Engineer: The target is the NIF system FeS cluster assembly NifU C-terminal domain-containing protein from Thermoplasmata.

Target sequence: MIKRIVEEFNKYRSPEAVTKLVSFDGNSIVVEFMGCFCHTCGVYDYVDDFRIMLEDAGIKTVVEKIKEVDNGLSAVFVVK

Starting antibody Fv: VH: EVQLVESGGGLVQPGGSLRLSCAASEFTLSNYRMSWVRQAPGKGLEWVSVITRRGRTYYADSVKGRFTISRDNSKNTLYLQMNSLRAEDTGVYYCARQEKFYLGYWGQGTLVTVSS VL: DIQMTQSPSSLSASVGDRVTITCQASQDIRFPFNWYQQKPGKAPKLLIFDASKLHTGVPSRFSASGSGTDFTFTISSLQPEDIATYYCHQDGLHTQTFGQGTRLEIK

The two are predicted to dock like this:
């Protein structure tokens, strides 16, 4: 299910924003967001878009953590 | 150069309402997350509200249910509707443009005084 | 729900002094962390973003570091124009938090 959400996200937002599923242990979903780093790209909005896509698929989450990585950011979504 | 100009502050009675405006120039306001931040006289900064690029809104607990952030993209203007005002809402209100990880551009602020 | 407490709340120092301000969070910082300067009667201005990165045009005498709950802001050699209040800040996805501020005076 989550891999399908990653594919759907990327289908409509690549190459500006591309996600990769890093891990899922049943409770924590770790996703890397890569792509445009300009201040006008609104990288937080892409993280929130992904959260909403999870919610629309029946997976309610909270964004637990965001940190910068080399060419993007890492976000941790925790299942409620 | 990027500019943000707040207006609409003034003196109001407790329980009253005000609408603050923030006129943006040299950028398209709807391409950025925009926040309101306030500062009581002699006190620190307190974040109030944000509107995202997609139009989603979030609020500090202290103002939730009383304040509404909005924008008019045709006027390139951000608003803060403040209802049920209390003495603790007194302060200078800044609008600020969200950069990637920080608030990079700030207006000069508009003073709101809630006093009988 | 995160609280950030700056120390000291105010200080006086001489030109040329090394000044250190700390910010302690009530729980681990989970979002990008920043420092702002606010001169009297002016809007705040970003100095340092993402814990340690200097914003464009900020003098190299300013630096910062930290992680987890403990963050430090330093002015290596205090200048007269550094009279201001300094704020730490966590920039969250939906909500944001500022420290209470540290007022810095010369003398």
């Amino acid at each position: 299910m989550i891999k399908r959400i990653v594919e759907e996200f990327n289908k409509y937002r690549s190459p500006e924003a591309v996600t990769k599923l890093v891990s899922f242990d049943g409770n924590s979903i770790v996703v890397e967001f890569m792509g445009c780093f300009c201040h006008t790209c609104g990288v937080y909005d892409y993280v929130d878009d992904f959260r909403i896509m999870l919610e629309d698929a029946g997976i309610k989450t909270v964004v637990e953590k965001i940190k910068e990585v080399d060419n993007g950011l890492s976000a941790v979504f925790v299942v409620k | 150069e990027v500019q943000l100009v707040e207006s609409g502050g003034g003196l109001v009675q407790p329980g009253g309402s005000l609408r603050l405006s923030c006129a943006a120039s040299e950028f398209t306001l709807s391409n950025y997350r925009m926040s309101w931040v306030r500062q009581a006289p002699g006190k620190g900064l307190e974040w109030v509200s944000v509107i995202t690029r997609r139009g989603r809104t979030y609020y500090a607990d202290s103002v939730k249910g009383r304040f509404t952030i909005s924008r008019d993209n045709s006027k390139n203007t951000l608003y803060l509707q403040m209802n049920s005002l209390r003495a603790e809402d007194t302060g200078v209100y800044y609008c600020a443009r969200q950069e990637k990880f920080y608030l990079g551009y700030w207006g000069q602020g508009t003073l709101v005084t809630v006093s009988s | 729900d995160i609280q950030m407490t700056q120390s000291p709340s105010s200080l006086s120092a001489s030109v040329g002094d090394r000044v250190t301000i700390t910010c302690q969070a009530s729980q681990d910082i989970r979002f990008p962390f920043n420092w702002y300067q606010q001169k009297p009667g002016k809007a705040p201005k970003l100095l340092i973003f993402d814990a340690s990165k200097l914003h464009t045009g900020v003098p190299s005498r300013f630096s910062a570091s930290g992680s987890g709950t403990d963050f430090t802001f330093t002015i290596s050699s205090l200048q007269p124009e550094d009279i201001a209040t300094y704020y730490c800040h966590q920039d969250g996805l939906h909500t944001q938090t500022f420290g209470q501020g540290t007022r810095l005076e010369i003398k």

Analyst: None of these binders has been made or assayed, so every structure and outcome is a prediction.

Engineer: Numbering each chain sequentially, what does heavy-chain Y102->M / light-chain L93->Y do?

Analyst: The tyrosine has no consistent target contact, while the leucine rests against target Y44, V47, V63 and I66. The pair is predicted to impair binding, so the starting design remains the baseline. No reliable pose emerges. A tyrosine may crowd that hydrophobic patch, but either substitution could be responsible.

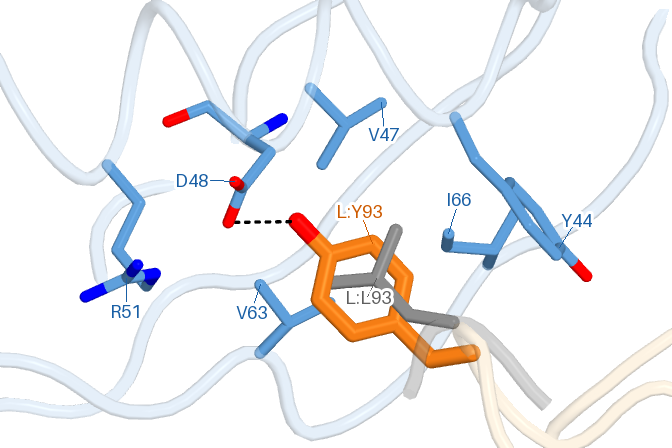
Light-chain L93->Y near target Y44, V47, V63 and I66, with the old side chain gray, the new one orange and target residues blue. These views use one predicted model apiece and draw its polar contacts as dashes; only those that persist from model to model count as bonds in the text.

Engineer: What about heavy-chain T52->D?

Analyst: This CDR-H2 threonine only grazes target D45. Predicted affinity increases, and the design becomes the baseline. The aspartate lies against D45 and near target D48, where like charges should repel, so its own contacts do not explain the gain. The benefit may be indirect: heavy-chain R56 gains a hydrogen bond to the D45 backbone.

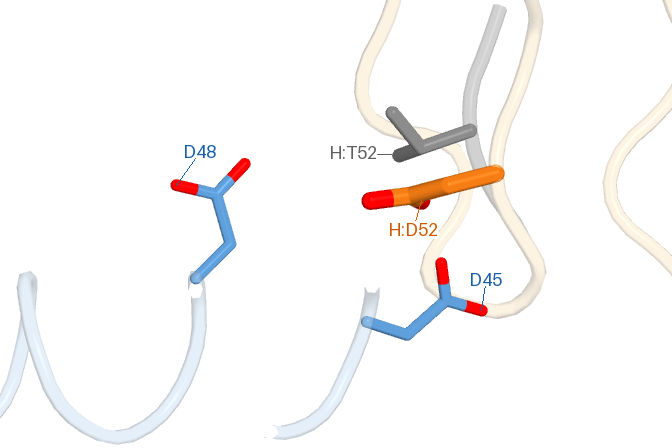
Heavy-chain T52->D beside target D45 and D48.

Engineer: And heavy-chain R54->L / heavy-chain R56->F / light-chain R30->M?

Analyst: Both heavy-chain arginines form salt bridges with target D49, and the light-chain arginine forms one with target E64. This design ranks far lower and is dropped. Its placement is too uncertain to read contacts from, but hydrophobic side chains probably leave those acidic residues without charged partners.

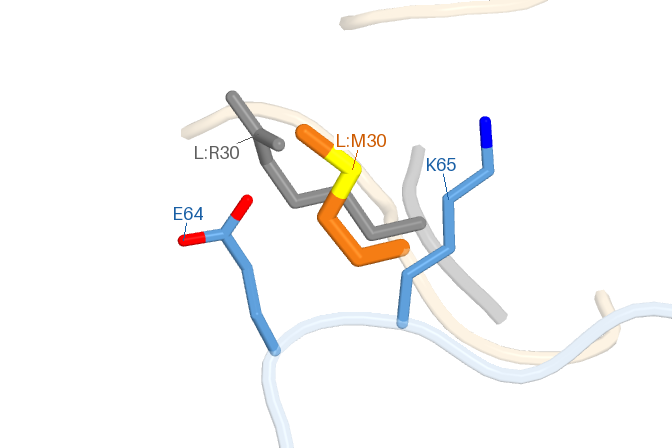
Light-chain R30->M beside target E64 and K65.

Engineer: How does heavy-chain R56->M fare alone?

Analyst: Besides pairing with target D49, the arginine bonds to the D45 backbone and lies against D48 and I52 on the same helix. Predicted affinity decreases sharply, and the baseline stands. Methionine finds no lasting contact, which suggests that a long, flexible side chain is insufficient without arginine's charge and hydrogen bonding.

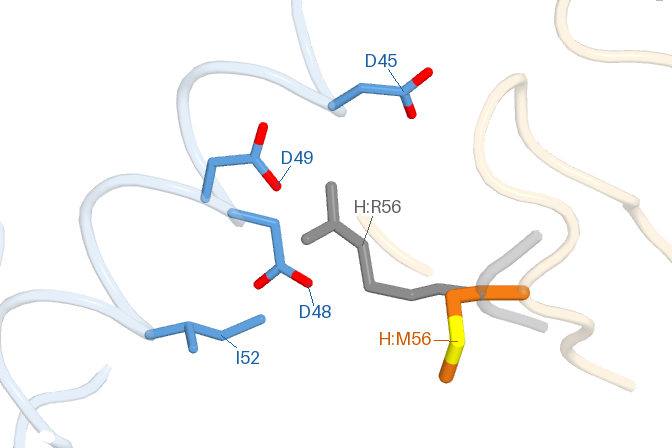
Heavy-chain R56->M with target D45, D48, D49 and I52.

Engineer: What happens with heavy-chain R54->K / Y58->V?

Analyst: The arginine pairs with target D49 near the like-charged target R13, and the tyrosine hydrogen-bonds to target D48. By the model, this design is much less likely to bind, so neither substitution stays. Lysine preserves the salt bridge, whereas valine loses touch with the target. The missing hydrogen bond is a plausible cause, though it is not isolated.

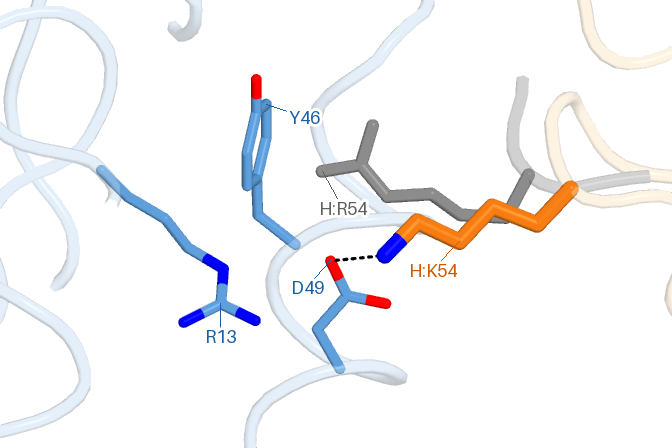
Heavy-chain R54->K near target R13, Y46 and D49.

Engineer: How about heavy-chain Q98->L / light-chain R30->H / light-chain D91->G?

Analyst: The glutamine makes no regular contact. The arginine pairs with target E64, touches K65 and bonds backbone to backbone with I66, while the aspartate touches target Y44 and shares a backbone hydrogen bond with it. The combination is predicted to weaken binding greatly and is discarded.

Leucine remains out of contact, histidine keeps the backbone bond without the salt bridge, and glycine lets go of Y44. Heavy-chain R33 also loses its bridge to target D45, so several losses may add up.

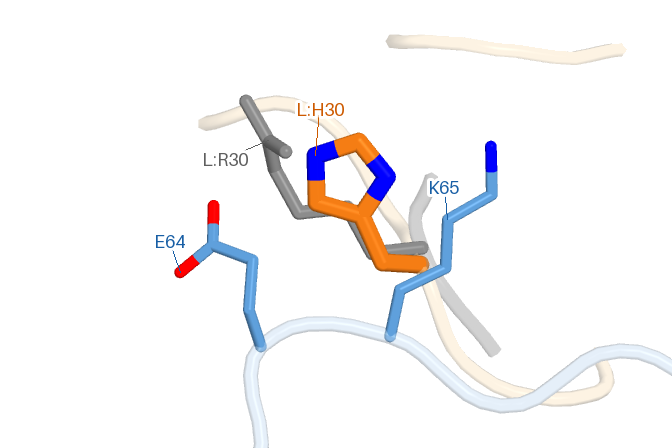
Light-chain R30->H next to target E64 and K65.

Engineer: What does heavy-chain D52->T / light-chain D50->E give?

Analyst: Both aspartates sit near like charges, the first by target D45 and D48, the second by target E68. The design ranks lower, leaving the baseline unchanged. Glutamate still faces E68, and threonine only brushes D45. Heavy-chain R56 loses its bond to the D45 backbone, consistent with heavy-chain D52 helping to position it, although the glutamate may contribute too.

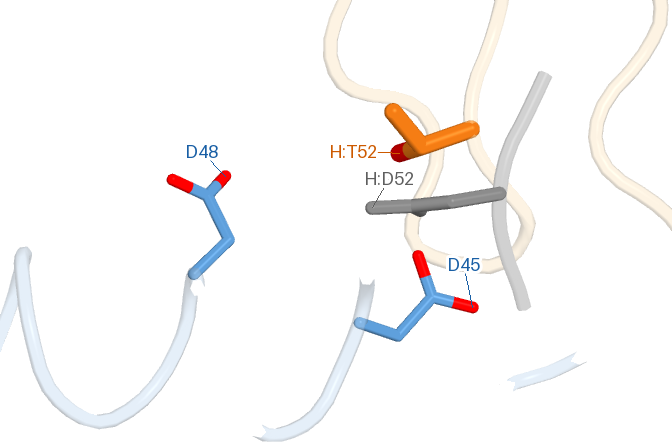
Heavy-chain D52->T with target D45 and D48.

Engineer: And light-chain R30->N / D50->L?

Analyst: The arginine lies along the target strand from E64 to I66, bridging to E64, and the aspartate is close to target E68. Together the substitutions are predicted to strengthen binding, and both enter the baseline.

Asparagine retains the backbone bond with I66 and hydrogen-bonds to the E64 backbone, while leucine rests against E68. Relief of charge repulsion and a closer fit to the strand may outweigh the lost salt bridges, both to E64 and between heavy-chain K100 and target E68.

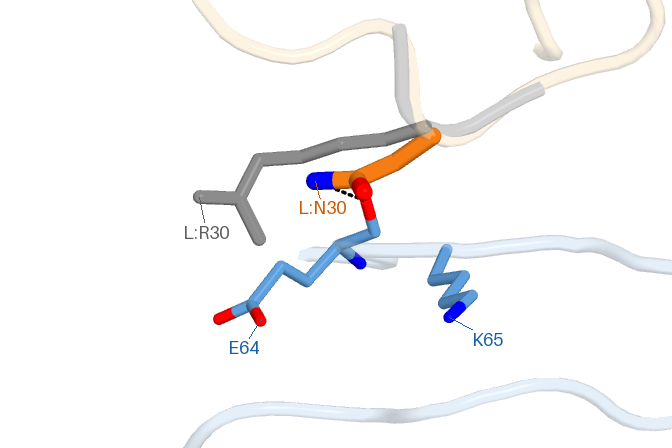
Light-chain R30->N alongside target E64 and K65.

Engineer: What about heavy-chain R56->H?

Analyst: In this baseline, the arginine bridges to both target D48 and D49, while still engaging I52 and the D45 backbone. Histidine is predicted to impair binding severely, so arginine stays. The ring only skims D48 and I52, probably because it is too short and mostly uncharged.

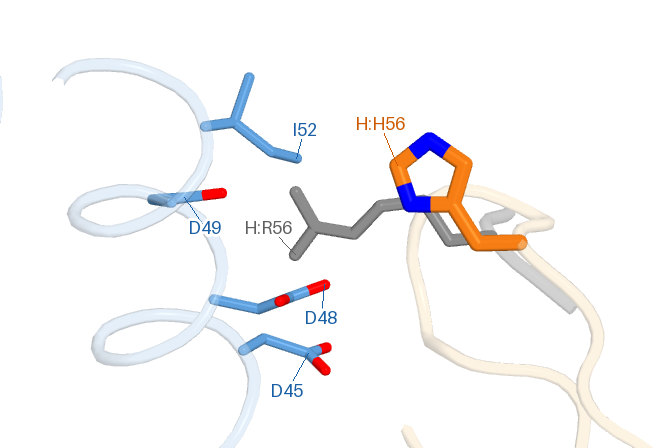
Heavy-chain R56->H among target D45, D48, D49 and I52.

Engineer: How does heavy-chain Y32->N / heavy-chain M34->I / light-chain D91->M compare?

Analyst: The tyrosine leans on target T40, the methionine has no stable contact, and the aspartate touches and hydrogen-bonds to target Y44. This design ranks higher and becomes the baseline.

Asparagine hardly reaches T40, and isoleucine stays off the target. Light-chain M91 keeps the packing and backbone bond with Y44, while light-chain P32 and L93 gain contacts with target I66 and V47, respectively. An uncharged side chain may suit this hydrophobic area better, but no single substitution can take the credit.

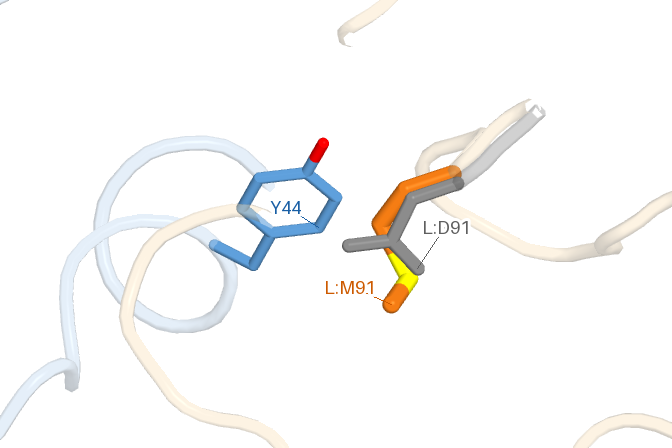
Light-chain D91->M beside target Y44.

Engineer: What comes of heavy-chain R56->Y / light-chain F31->W / light-chain L50->I?

Analyst: The arginine holds the target's acidic helix, the phenylalanine covers target V63 through I66, and the leucine touches target E68. Predicted affinity decreases steeply, so the baseline holds. Tryptophan and isoleucine keep their predecessors' partners, but tyrosine retains only target I52. Losing the arginine's polar contacts is the likeliest explanation, even though heavy-chain R54 picks up a bridge to target D48.

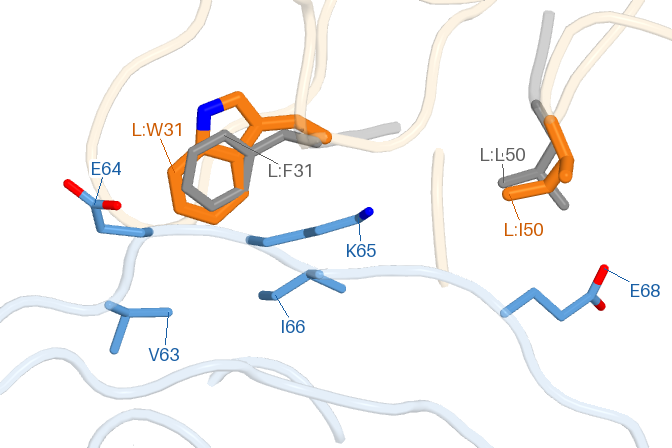
Light-chain F31->W / L50->I with target V63 through I66 and E68.

Engineer: And heavy-chain R33->D / E99->A / F101->W?

Analyst: The arginine touches target Y44 and pairs with D45, the glutamate grazes target C41, and the phenylalanine contacts target Y44 and E68. The model makes this design less likely to bind, and it is set aside. Aspartate puts a like charge beside D45, alanine still grazes C41, and tryptophan trades Y44 for target L73. Both the charge reversal and the reduced cover of Y44 could matter.

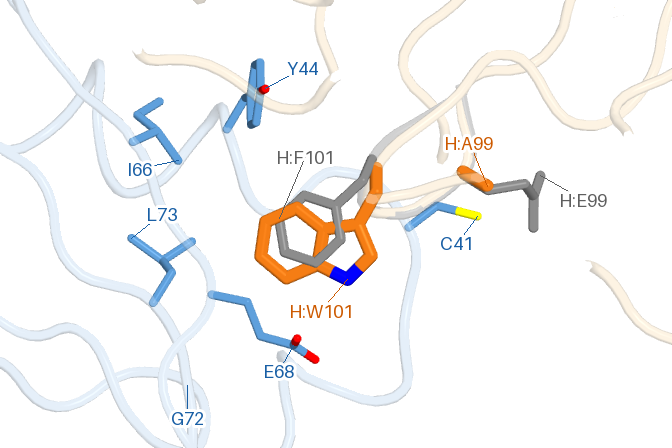
Heavy-chain E99->A / F101->W near target C41, Y44, E68 and L73.

Engineer: What does light-chain P32->A / H94->Y do?

Analyst: The proline sits against target Y44 and I66, while the histidine hydrogen-bonds to target D48 and touches R51. The pair is predicted to weaken binding substantially and is not kept. Alanine makes a backbone hydrogen bond with Y44, and tyrosine bonds to R51. These apparently cannot replace the proline's packing and the D48 bond, particularly as light-chain L93 also loses target I66.

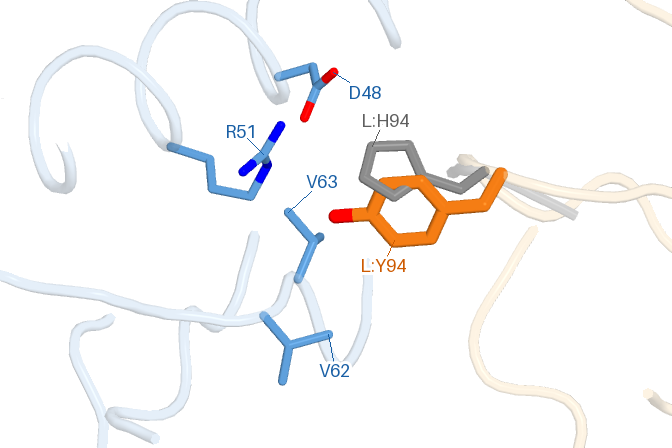
Light-chain H94->Y with target D48, R51, V62 and V63.

Engineer: How about heavy-chain R54->K / light-chain L50->F?

Analyst: The arginine bridges to target D49, and the leucine lies against target E68. This design ranks below the baseline and is dropped. Lysine keeps the bridge, and phenylalanine touches target K67 as well as E68, so the contacts offer no clear explanation.

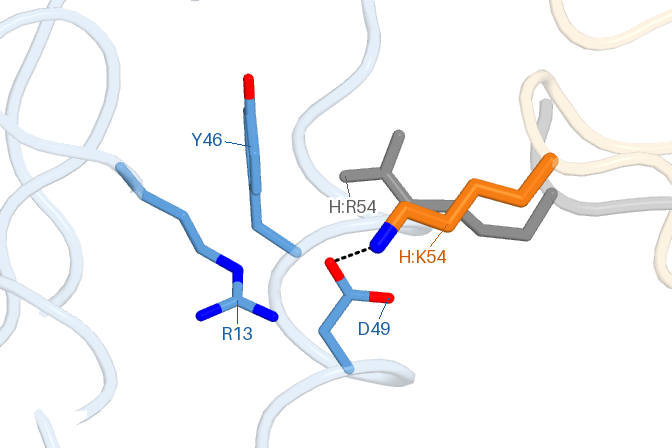
Heavy-chain R54->K beside target R13, Y46 and D49.

Engineer: And heavy-chain R56->E / light-chain F31->L / light-chain P32->Y?

Analyst: The arginine pairs with target D48 and D49, the phenylalanine lines target V63 through I66, and the proline meets target Y44 and I66. A large decrease in predicted affinity leaves the baseline in place. There is no dependable pose, but glutamate would plausibly repel the acidic helix, and tyrosine may not fit the proline's space.

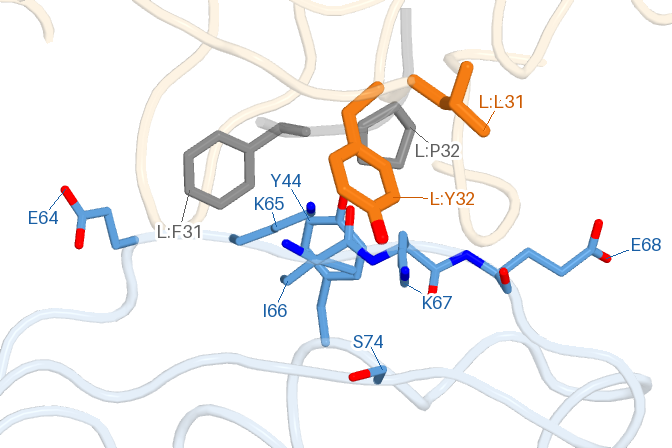
Light-chain F31->L / P32->Y laid onto the baseline's pose, near target Y44 and E64 through E68.

Engineer: Which design is best overall?

Analyst: It carries heavy-chain Y32->N / M34->I / T52->D and light-chain R30->N / D50->L / D91->M. It ranks far higher than the start, and its interface is predicted with confidence.

Its sequence: VH: EVQLVESGGGLVQPGGSLRLSCAASEFTLSNNRISWVRQAPGKGLEWVSVIDRRGRTYYADSVKGRFTISRDNSKNTLYLQMNSLRAEDTGVYYCARQEKFYLGYWGQGTLVTVSS VL: DIQMTQSPSSLSASVGDRVTITCQASQDINFPFNWYQQKPGKAPKLLIFLASKLHTGVPSRFSASGSGTDFTFTISSLQPEDIATYYCHQMGLHTQTFGQGTRLEIK

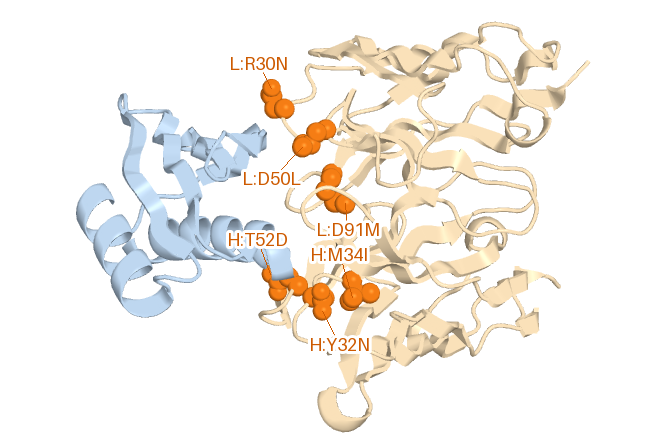
The whole final complex, with the target pale blue, the binder pale orange and side chains that differ from the start as orange spheres.

Engineer: What does this target want from a binder?

Analyst: Around target D45, D48 and D49, the predictions favor positive charges and hydrogen-bond donors: heavy-chain R33, R53, R54, R56 and Y58, plus light-chain H94. The evidence is clearest for heavy-chain R56, where every replacement ranks far lower, including those made alone. Heavy-chain D52 is the favored exception, perhaps because it positions that arginine.

Around target Y44, V47, V63 and I66, they favor hydrophobic packing from heavy-chain F101 and light-chain F31, P32, M91 and L93. Along the target strand, the preferred pair is neutral: light-chain N30, bonded through its backbone to target I66, and light-chain L50 against target E68.

The predictions argue against stripping positive charge from the helix-facing loops or giving up hydrogen bonds to target D48. Designs with aromatic replacements at light-chain 32, 50 or 93 also rank lower, though each carries other substitutions as well.